User: A phenylalanine sits on a helical face of this Paracoccus phasin family protein. How does my nanobody meet it?

Target: MVTIRNKMAQLARLAQLKSDLELKRFAAFSTNVEAARQRIEACEEAVARCYASAAPMTLAEARVASAQAGEMSRNAERGRRELQMMLPRFELARQRAAKEFGRANVLESLSGQWDRK

Starting nanobody: QVQLVESGGGSVQAGGSLRLSCAASGQTLSSYPIGWFRQAPGKEREGVAALLAKTGLTYYADSVKGRFTVSLDNAKNTVYLQMNSLKPEDTALYYCAAGRRFTGAALRPESYDYWGQGTQVTVSA

Modelled complex:
């Protein structure tokens, strides 16, 4: 009884450590994905601002605005492609974290049953 | 420092549905592990559902799997617990909780630092 309780507690603690590691790795990956999404959004907002000016433009100013909007549009498209390439690896990292998180919670539940009198 | 306020409790007949809300103030819930707990009279507080908001991962107690769904509305800084197909054994005082760290002990009360006051759910036969 005591030996089984100690082994269950040890297994639960090891599973928790592995889960914490995988959750930390996935959280870092999630931060990278969110940063990529924010960069795309910033480019899209910049395009909108190029055409939202209230002041009349000279021909030269219109050409600069068009060039800036074009550059930001290309940056947004490149960012979308990069994000799309990140998504399969992101999903695999999510699945691994979900597996270890679920396993740790099951073992924690079982360890709690052995602690009850 | 997070303050949590639960709402949405009430009485329903078996088979009915309720949606609990947990509104947070002080800090955004998107940075916190969020748990729902319940305590029936004469019983210990038990974990029902957890959401690791930063990761989107969820975990449910076996007794509620498939019937309960936890979700987060970042704009309203509010966590929801959708409870469907309610049973008399779901009768309890329901608590919302928030922790500071992601952990694999998501249904243990010791994993959480901040607690709401609770909202009563009563399911009649």
């Amino acid at each position: 009884m005591v030996t089984i309780r100690n082994k269950m507690a040890q297994l639960a603690r090891l599973a928790q450590l592995k889960s914490d590691l995988e959750l930390k790795r996935f959280a870092a990956f999630s931060t990278n994905v969110e940063a990529a999404r924010q960069r795309i959004e910033a480019c899209e907002e910049a395009v909108a601002r190029c055409y939202a000016s209230a002041a009349p433009m000279t021909l030269a100013e219109a050409r600069v605005a068009s060039a800036q909007a074009g550059e930001m549009s290309r940056n947004a498209e490149r960012g979308r492609r990069e994000l799309q390439m990140m998504l399969p690896r992101f999903e695999l990292a999510r699945q691994r974290a979900a597996k270890e998180f679920g396993r740790a919670n099951v073992l924690e539940s079982l360890s709690g049953q052995w602690d009850r009198k | 420092q997070v303050q949590l306020v639960e709402s949405g409790g009430g009485s329903v007949q078996a088979g009915g549905s309720l949606r609990l809300s947990c509104a947070a103030s002080g800090q955004t819930l998107s940075s916190y592990p969020i748990g729902w707990f319940r305590q029936a009279p004469g019983k210990e507080r038990e974990g029902v559902a957890a959401l690791l908001a930063k990761t989107g991962l969820t975990y449910y107690a076996d007794s509620v799997k498939g019937r309960f769904t936890v979700s987060l509305d970042n704009a309203k800084n509010t966590v929801y617990l959708q409870m469907n197909s309610l049973k008399p054994e779901d009768t309890a005082l329901y608590y919302c909780a928030a922790g500071r760290r992601f952990t694999g002990a998501a249904l243990r009360p010791e994993s959480y630092d901040y607690w709401g006051q609770g909202t009563q759910v009563t399911v009649s036969a």

Reply: That is target F101, touched by binder L52 and Y59 in CDR2 and A106 in CDR3, numbering each chain sequentially. Every structure and outcome here is a model's prediction, not a measurement. Each mutant is compared with the parent, the best design so far.

User: Which way does predicted affinity move with L57F?

Reply: Upward, in the model. Leucine in this CDR2 position touches target A97 and A98; phenylalanine also reaches L23, F26, R94 and F101, probably filling a largely hydrophobic patch better. Binder G104 gains a backbone hydrogen bond to target D20. This becomes the parent.

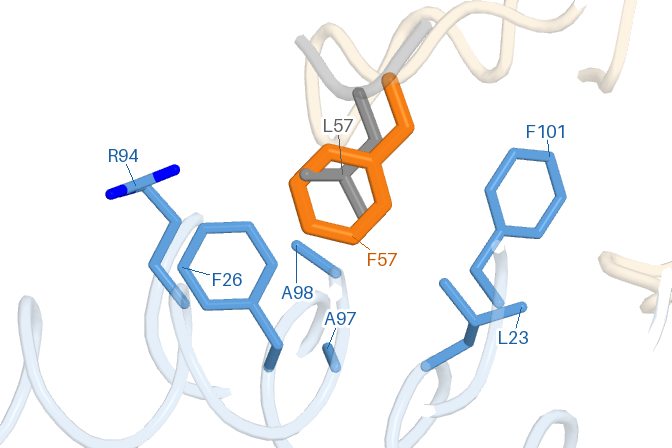
L57F with target L23, F26, R94, A97, A98 and F101, showing the old side chain gray, the new one orange and the target blue. Dashes in these pictures mark polar contacts in a single prediction; the text follows the consensus of the predictions, so the two can differ.

User: Would T58P be expected to raise or lower binding?

Reply: Lower it sharply, most likely. Binder T58 only grazes target F101, yet the mutant has no reliable pose. Proline may distort the backbone between binder F57 and Y59.

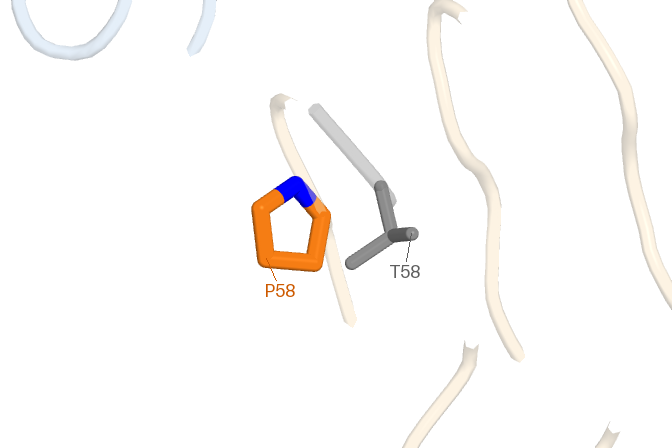
T58P, with no target residue near enough to draw.

User: Weaker or stronger with F57Y+A105S?

Reply: Much weaker, by prediction, with no dependable pose. Both add a hydroxyl, one at the hydrophobic patch, the other where CDR3 rests against target E108. Either could be responsible.

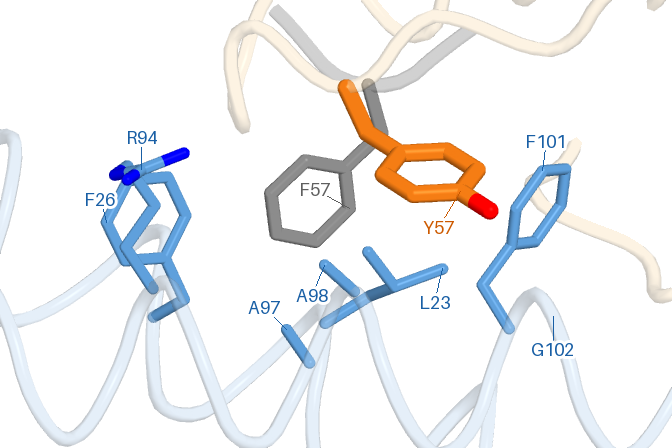
F57Y with target L23, F26, A98 and F101.

User: Where does F102H+A106H take predicted affinity?

Reply: Downward in the model. In CDR3, F102 lies against target L23, while A106 touches target F101 and hydrogen-bonds to N105 through its backbone. The mutant's placement is uncertain. Polar histidines may suit these nonpolar contacts poorly, but their effects cannot be separated.

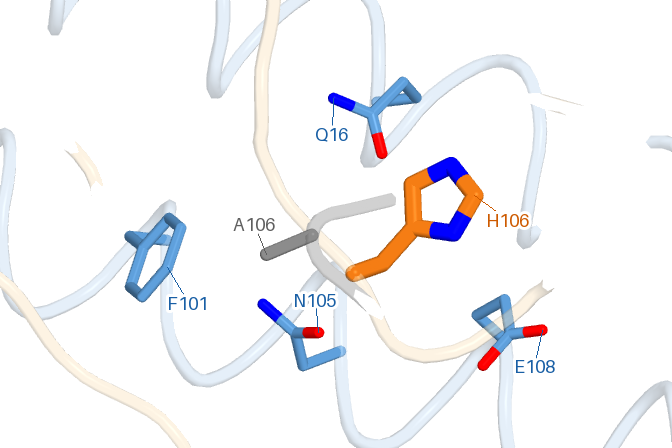
A106H with target Q16, F101, N105 and E108.

User: Is F57R predicted to raise or lower binding?

Reply: It is expected to lower it greatly, and no convincing pose emerges. Arginine probably brings an unwelcome charge into the hydrophobic patch, close to the target's positive R94.

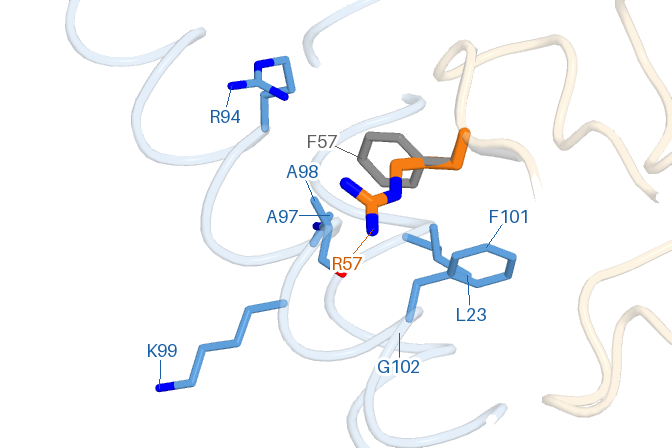
F57R laid onto the parent's pose, with target L23, R94, A98 and F101.

User: Is Y59T weaker or stronger?

Reply: Weaker, as computed. Tyrosine touches target F101 and N105; threonine keeps only F101. Binder G104 also loses its hydrogen bonds to N105, and binder A105 leaves target E108, so tyrosine may help seat CDR3.

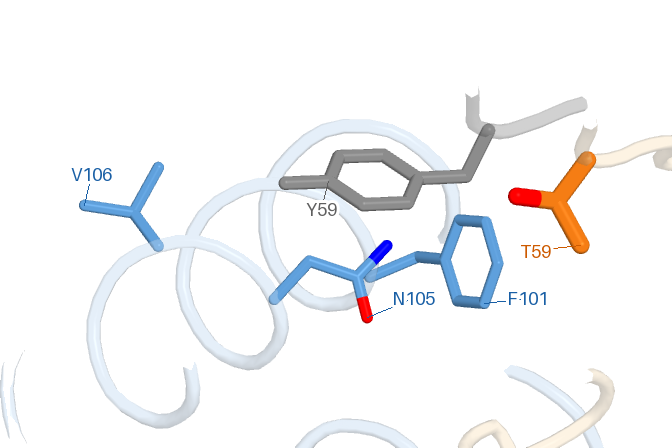
Y59T with target F101, N105 and V106.

User: Which direction does computed affinity go with T55L?

Reply: Up, the model predicts. In CDR2, threonine touches target F26, while the longer, nonpolar leucine covers A27 too, and binder K54 gains a hydrogen bond to target T31. These gains apparently outweigh the losses: binder L52 leaves target L23, binder A105 leaves E108, and binder G104 drops its bond to the backbone of N105. The parent now carries T55L+L57F.

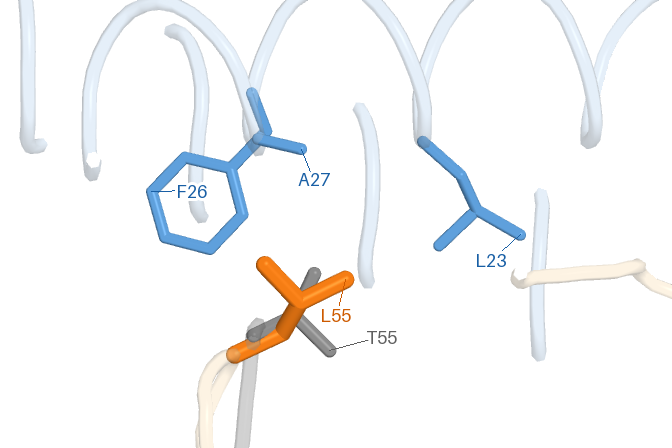
T55L with target L23, F26 and A27.

User: Would R100S be expected to raise or lower binding?

Reply: Neither; it is predicted to leave binding about unchanged. Neither residue at this CDR3 position makes lasting contact with the target. The parent keeps R100.

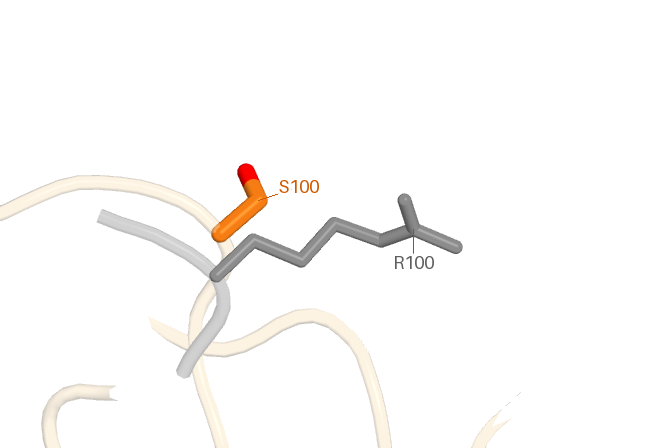
R100S, with no target residue within drawing range.

User: Weaker or stronger with G104P?

Reply: Far weaker, by prediction, without a trustworthy pose. Binder G104 hydrogen-bonds through its backbone to target D20 and N105. Proline lacks an amide hydrogen and restricts the backbone, probably spoiling that arrangement.

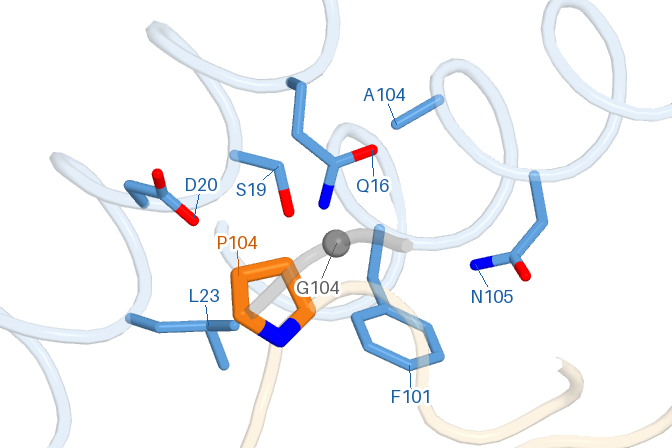
G104P with target D20, L23, F101 and N105.

User: How does predicted affinity move with Y59F?

Reply: Steeply downward in the model, leaving no reliable pose. Only the hydroxyl is removed from the ring that meets target F101 and N105. It seems to matter, but has no identified hydrogen bond, so the contacts don't explain the drop.

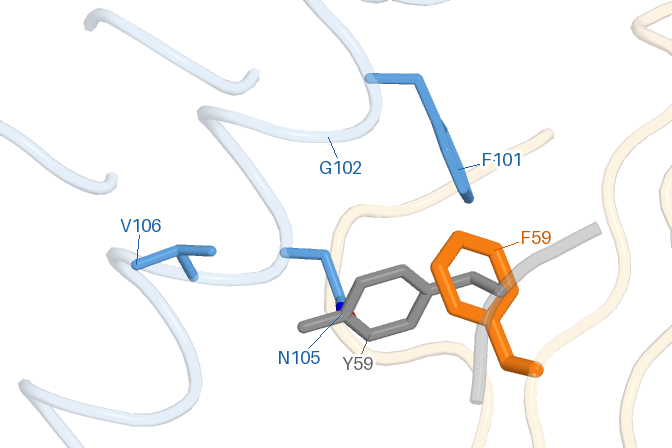
Y59F with target F101, N105 and V106.

User: Is Y32L+L55D predicted to raise or lower binding?

Reply: It most likely lowers it considerably; the model cannot place the binder confidently. Binder Y32, in CDR1, has no persistent target contact, whereas L55 covers target F26 and A27. A charge on that nonpolar surface is a plausible cause, but Y32L may contribute.

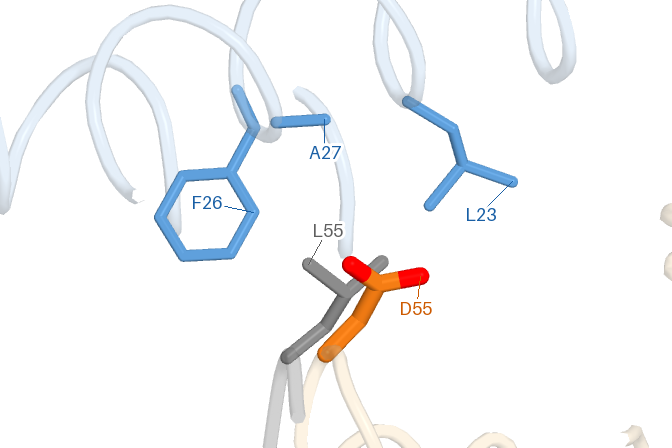
L55D with target L23, F26 and A27.

User: Is G104H weaker or stronger?

Reply: Predicted weaker. Histidine touches target Q16, S19, F101 and A104 and hydrogen-bonds to S19, but glycine's bonds to D20 and N105 disappear. The pose shifts: binder L55 trades target A27 for R94 and F101, binder F57 trades L23 for G102, and binder K54 loses T31. The parent's arrangement seems to leave little room for a side chain here.

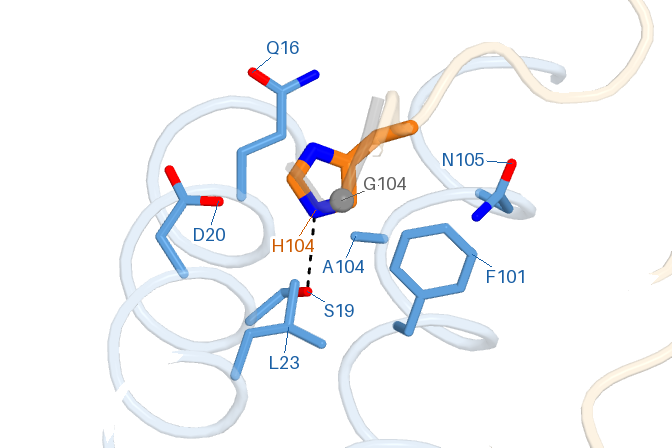
G104H with target Q16, S19, F101 and A104.

User: Which way does computed affinity go with L52I?

Reply: Downward, as modelled. Both residues touch target F101, and binder G104 even regains its bond to the backbone of N105, so the contacts offer no explanation.

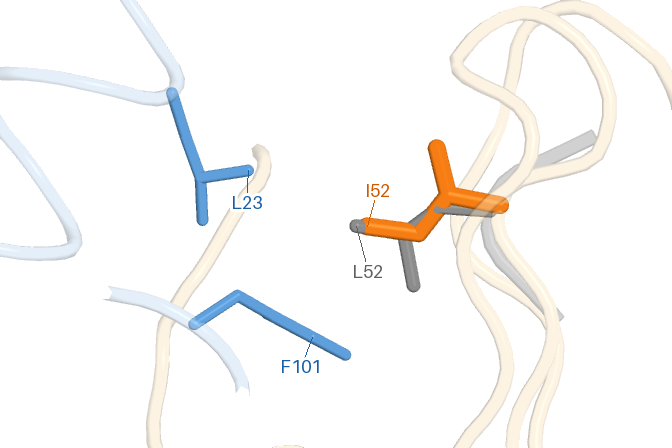
L52I with target L23 and F101.

User: Would K54R+G104P be expected to raise or lower binding?

Reply: Lower it greatly, most likely, with no dependable pose. In the parent, binder K54 bonds to target T31, and binder G104 to D20 and N105. G104P alone gives a large drop too, so this says little about K54R.

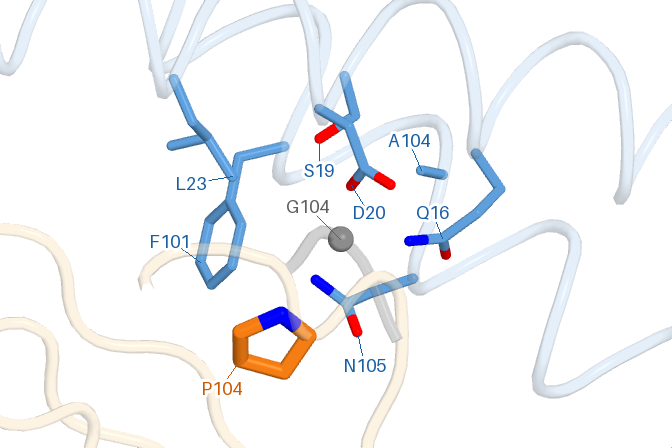
G104P laid onto the parent's pose, with target D20, L23, F101 and N105.

User: Weaker or stronger with R108Y?

Reply: Much weaker, by prediction, and the pose is uncertain. Binder R108, in CDR3, forms a salt bridge with target E108, which neutral tyrosine cannot replace.

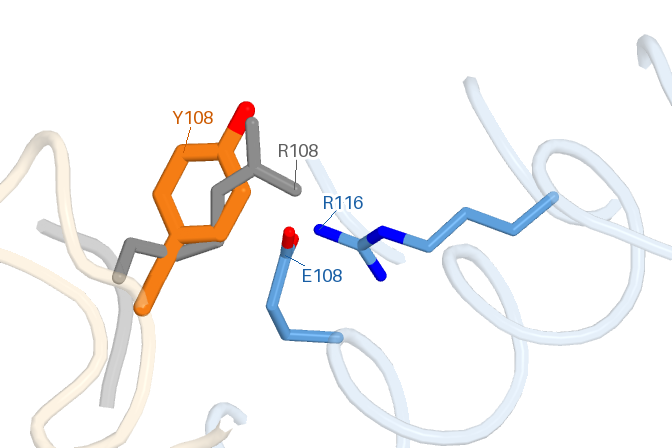
R108Y with target E108 and R116.

User: Where does predicted affinity go with T103V?

Reply: Far downward, as computed. In CDR3, threonine hydrogen-bonds to target Q16; valine, similar in shape but lacking the hydroxyl, only brushes S19, D20, L23 and F101. Binder A105 regains target E108, but binder K54, L55 and F57 lose T31, A27 and F26 respectively. The hydroxyl may help anchor the whole pose.

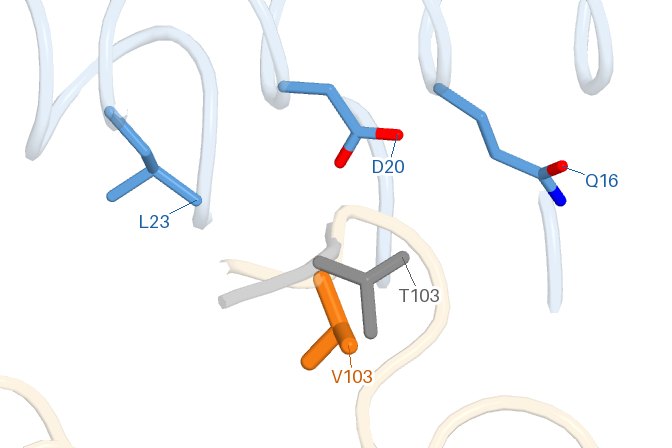
T103V with target Q16, D20 and L23.

User: Is P33A+K54R expected to raise or lower binding?

Reply: Raise it, most likely. Position 33, in CDR1, makes no sustained target contact either way. Lysine at 54 bonds only to target T31; arginine, with more donors, bonds to S30, T31 and the backbone of A27, and rests against A27. Binder L52 regains target L23. Arginine plausibly drives the gain, but neither mutation is tested alone. Both are kept.

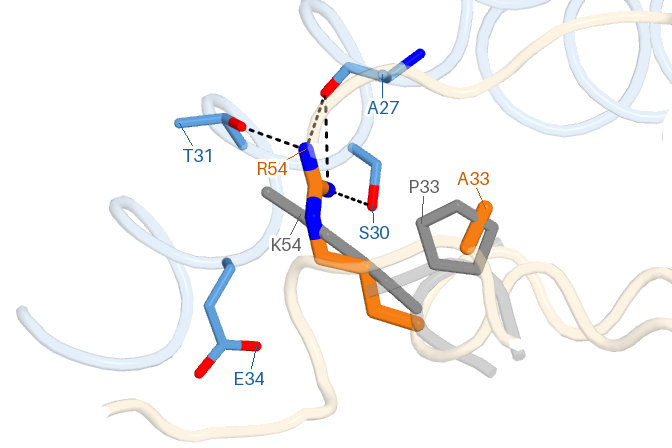
P33A+K54R with target A27, S30, T31 and E34.

User: Which design is best overall?

Reply: P33A+K54R+T55L+L57F, predicted to bind far better than the start, with moderate confidence in its interface.

Final nanobody: QVQLVESGGGSVQAGGSLRLSCAASGQTLSSYAIGWFRQAPGKEREGVAALLARLGFTYYADSVKGRFTVSLDNAKNTVYLQMNSLKPEDTALYYCAAGRRFTGAALRPESYDYWGQGTQVTVSA

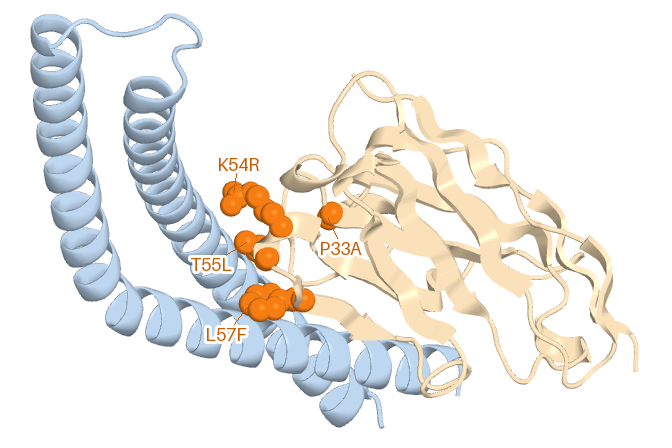
The final complex, target pale blue and binder pale orange, with changed side chains as orange spheres.

User: What does this target want from a binder?

Reply: The predictions favor nonpolar CDR2 side chains over target L23, F26, A27, A97, A98 and F101: phenylalanine at binder 57 and leucine at 52 and 55. Beside them, they favor tyrosine at 59 and, less certainly, arginine at 54 for target S30 and T31.

In CDR3, they favor threonine at 103 bonding to target Q16 and D20, glycine at 104 offering its backbone to D20 and N105, and arginine at 108 pairing with target E108. Binder F102 and A106 add nonpolar contacts, though they are only tested together.

They disfavor charge on the hydrophobic patch, proline at binder 58 or 104, bulk at 104, and even the conservative-looking swaps L52I, Y59F and T103V.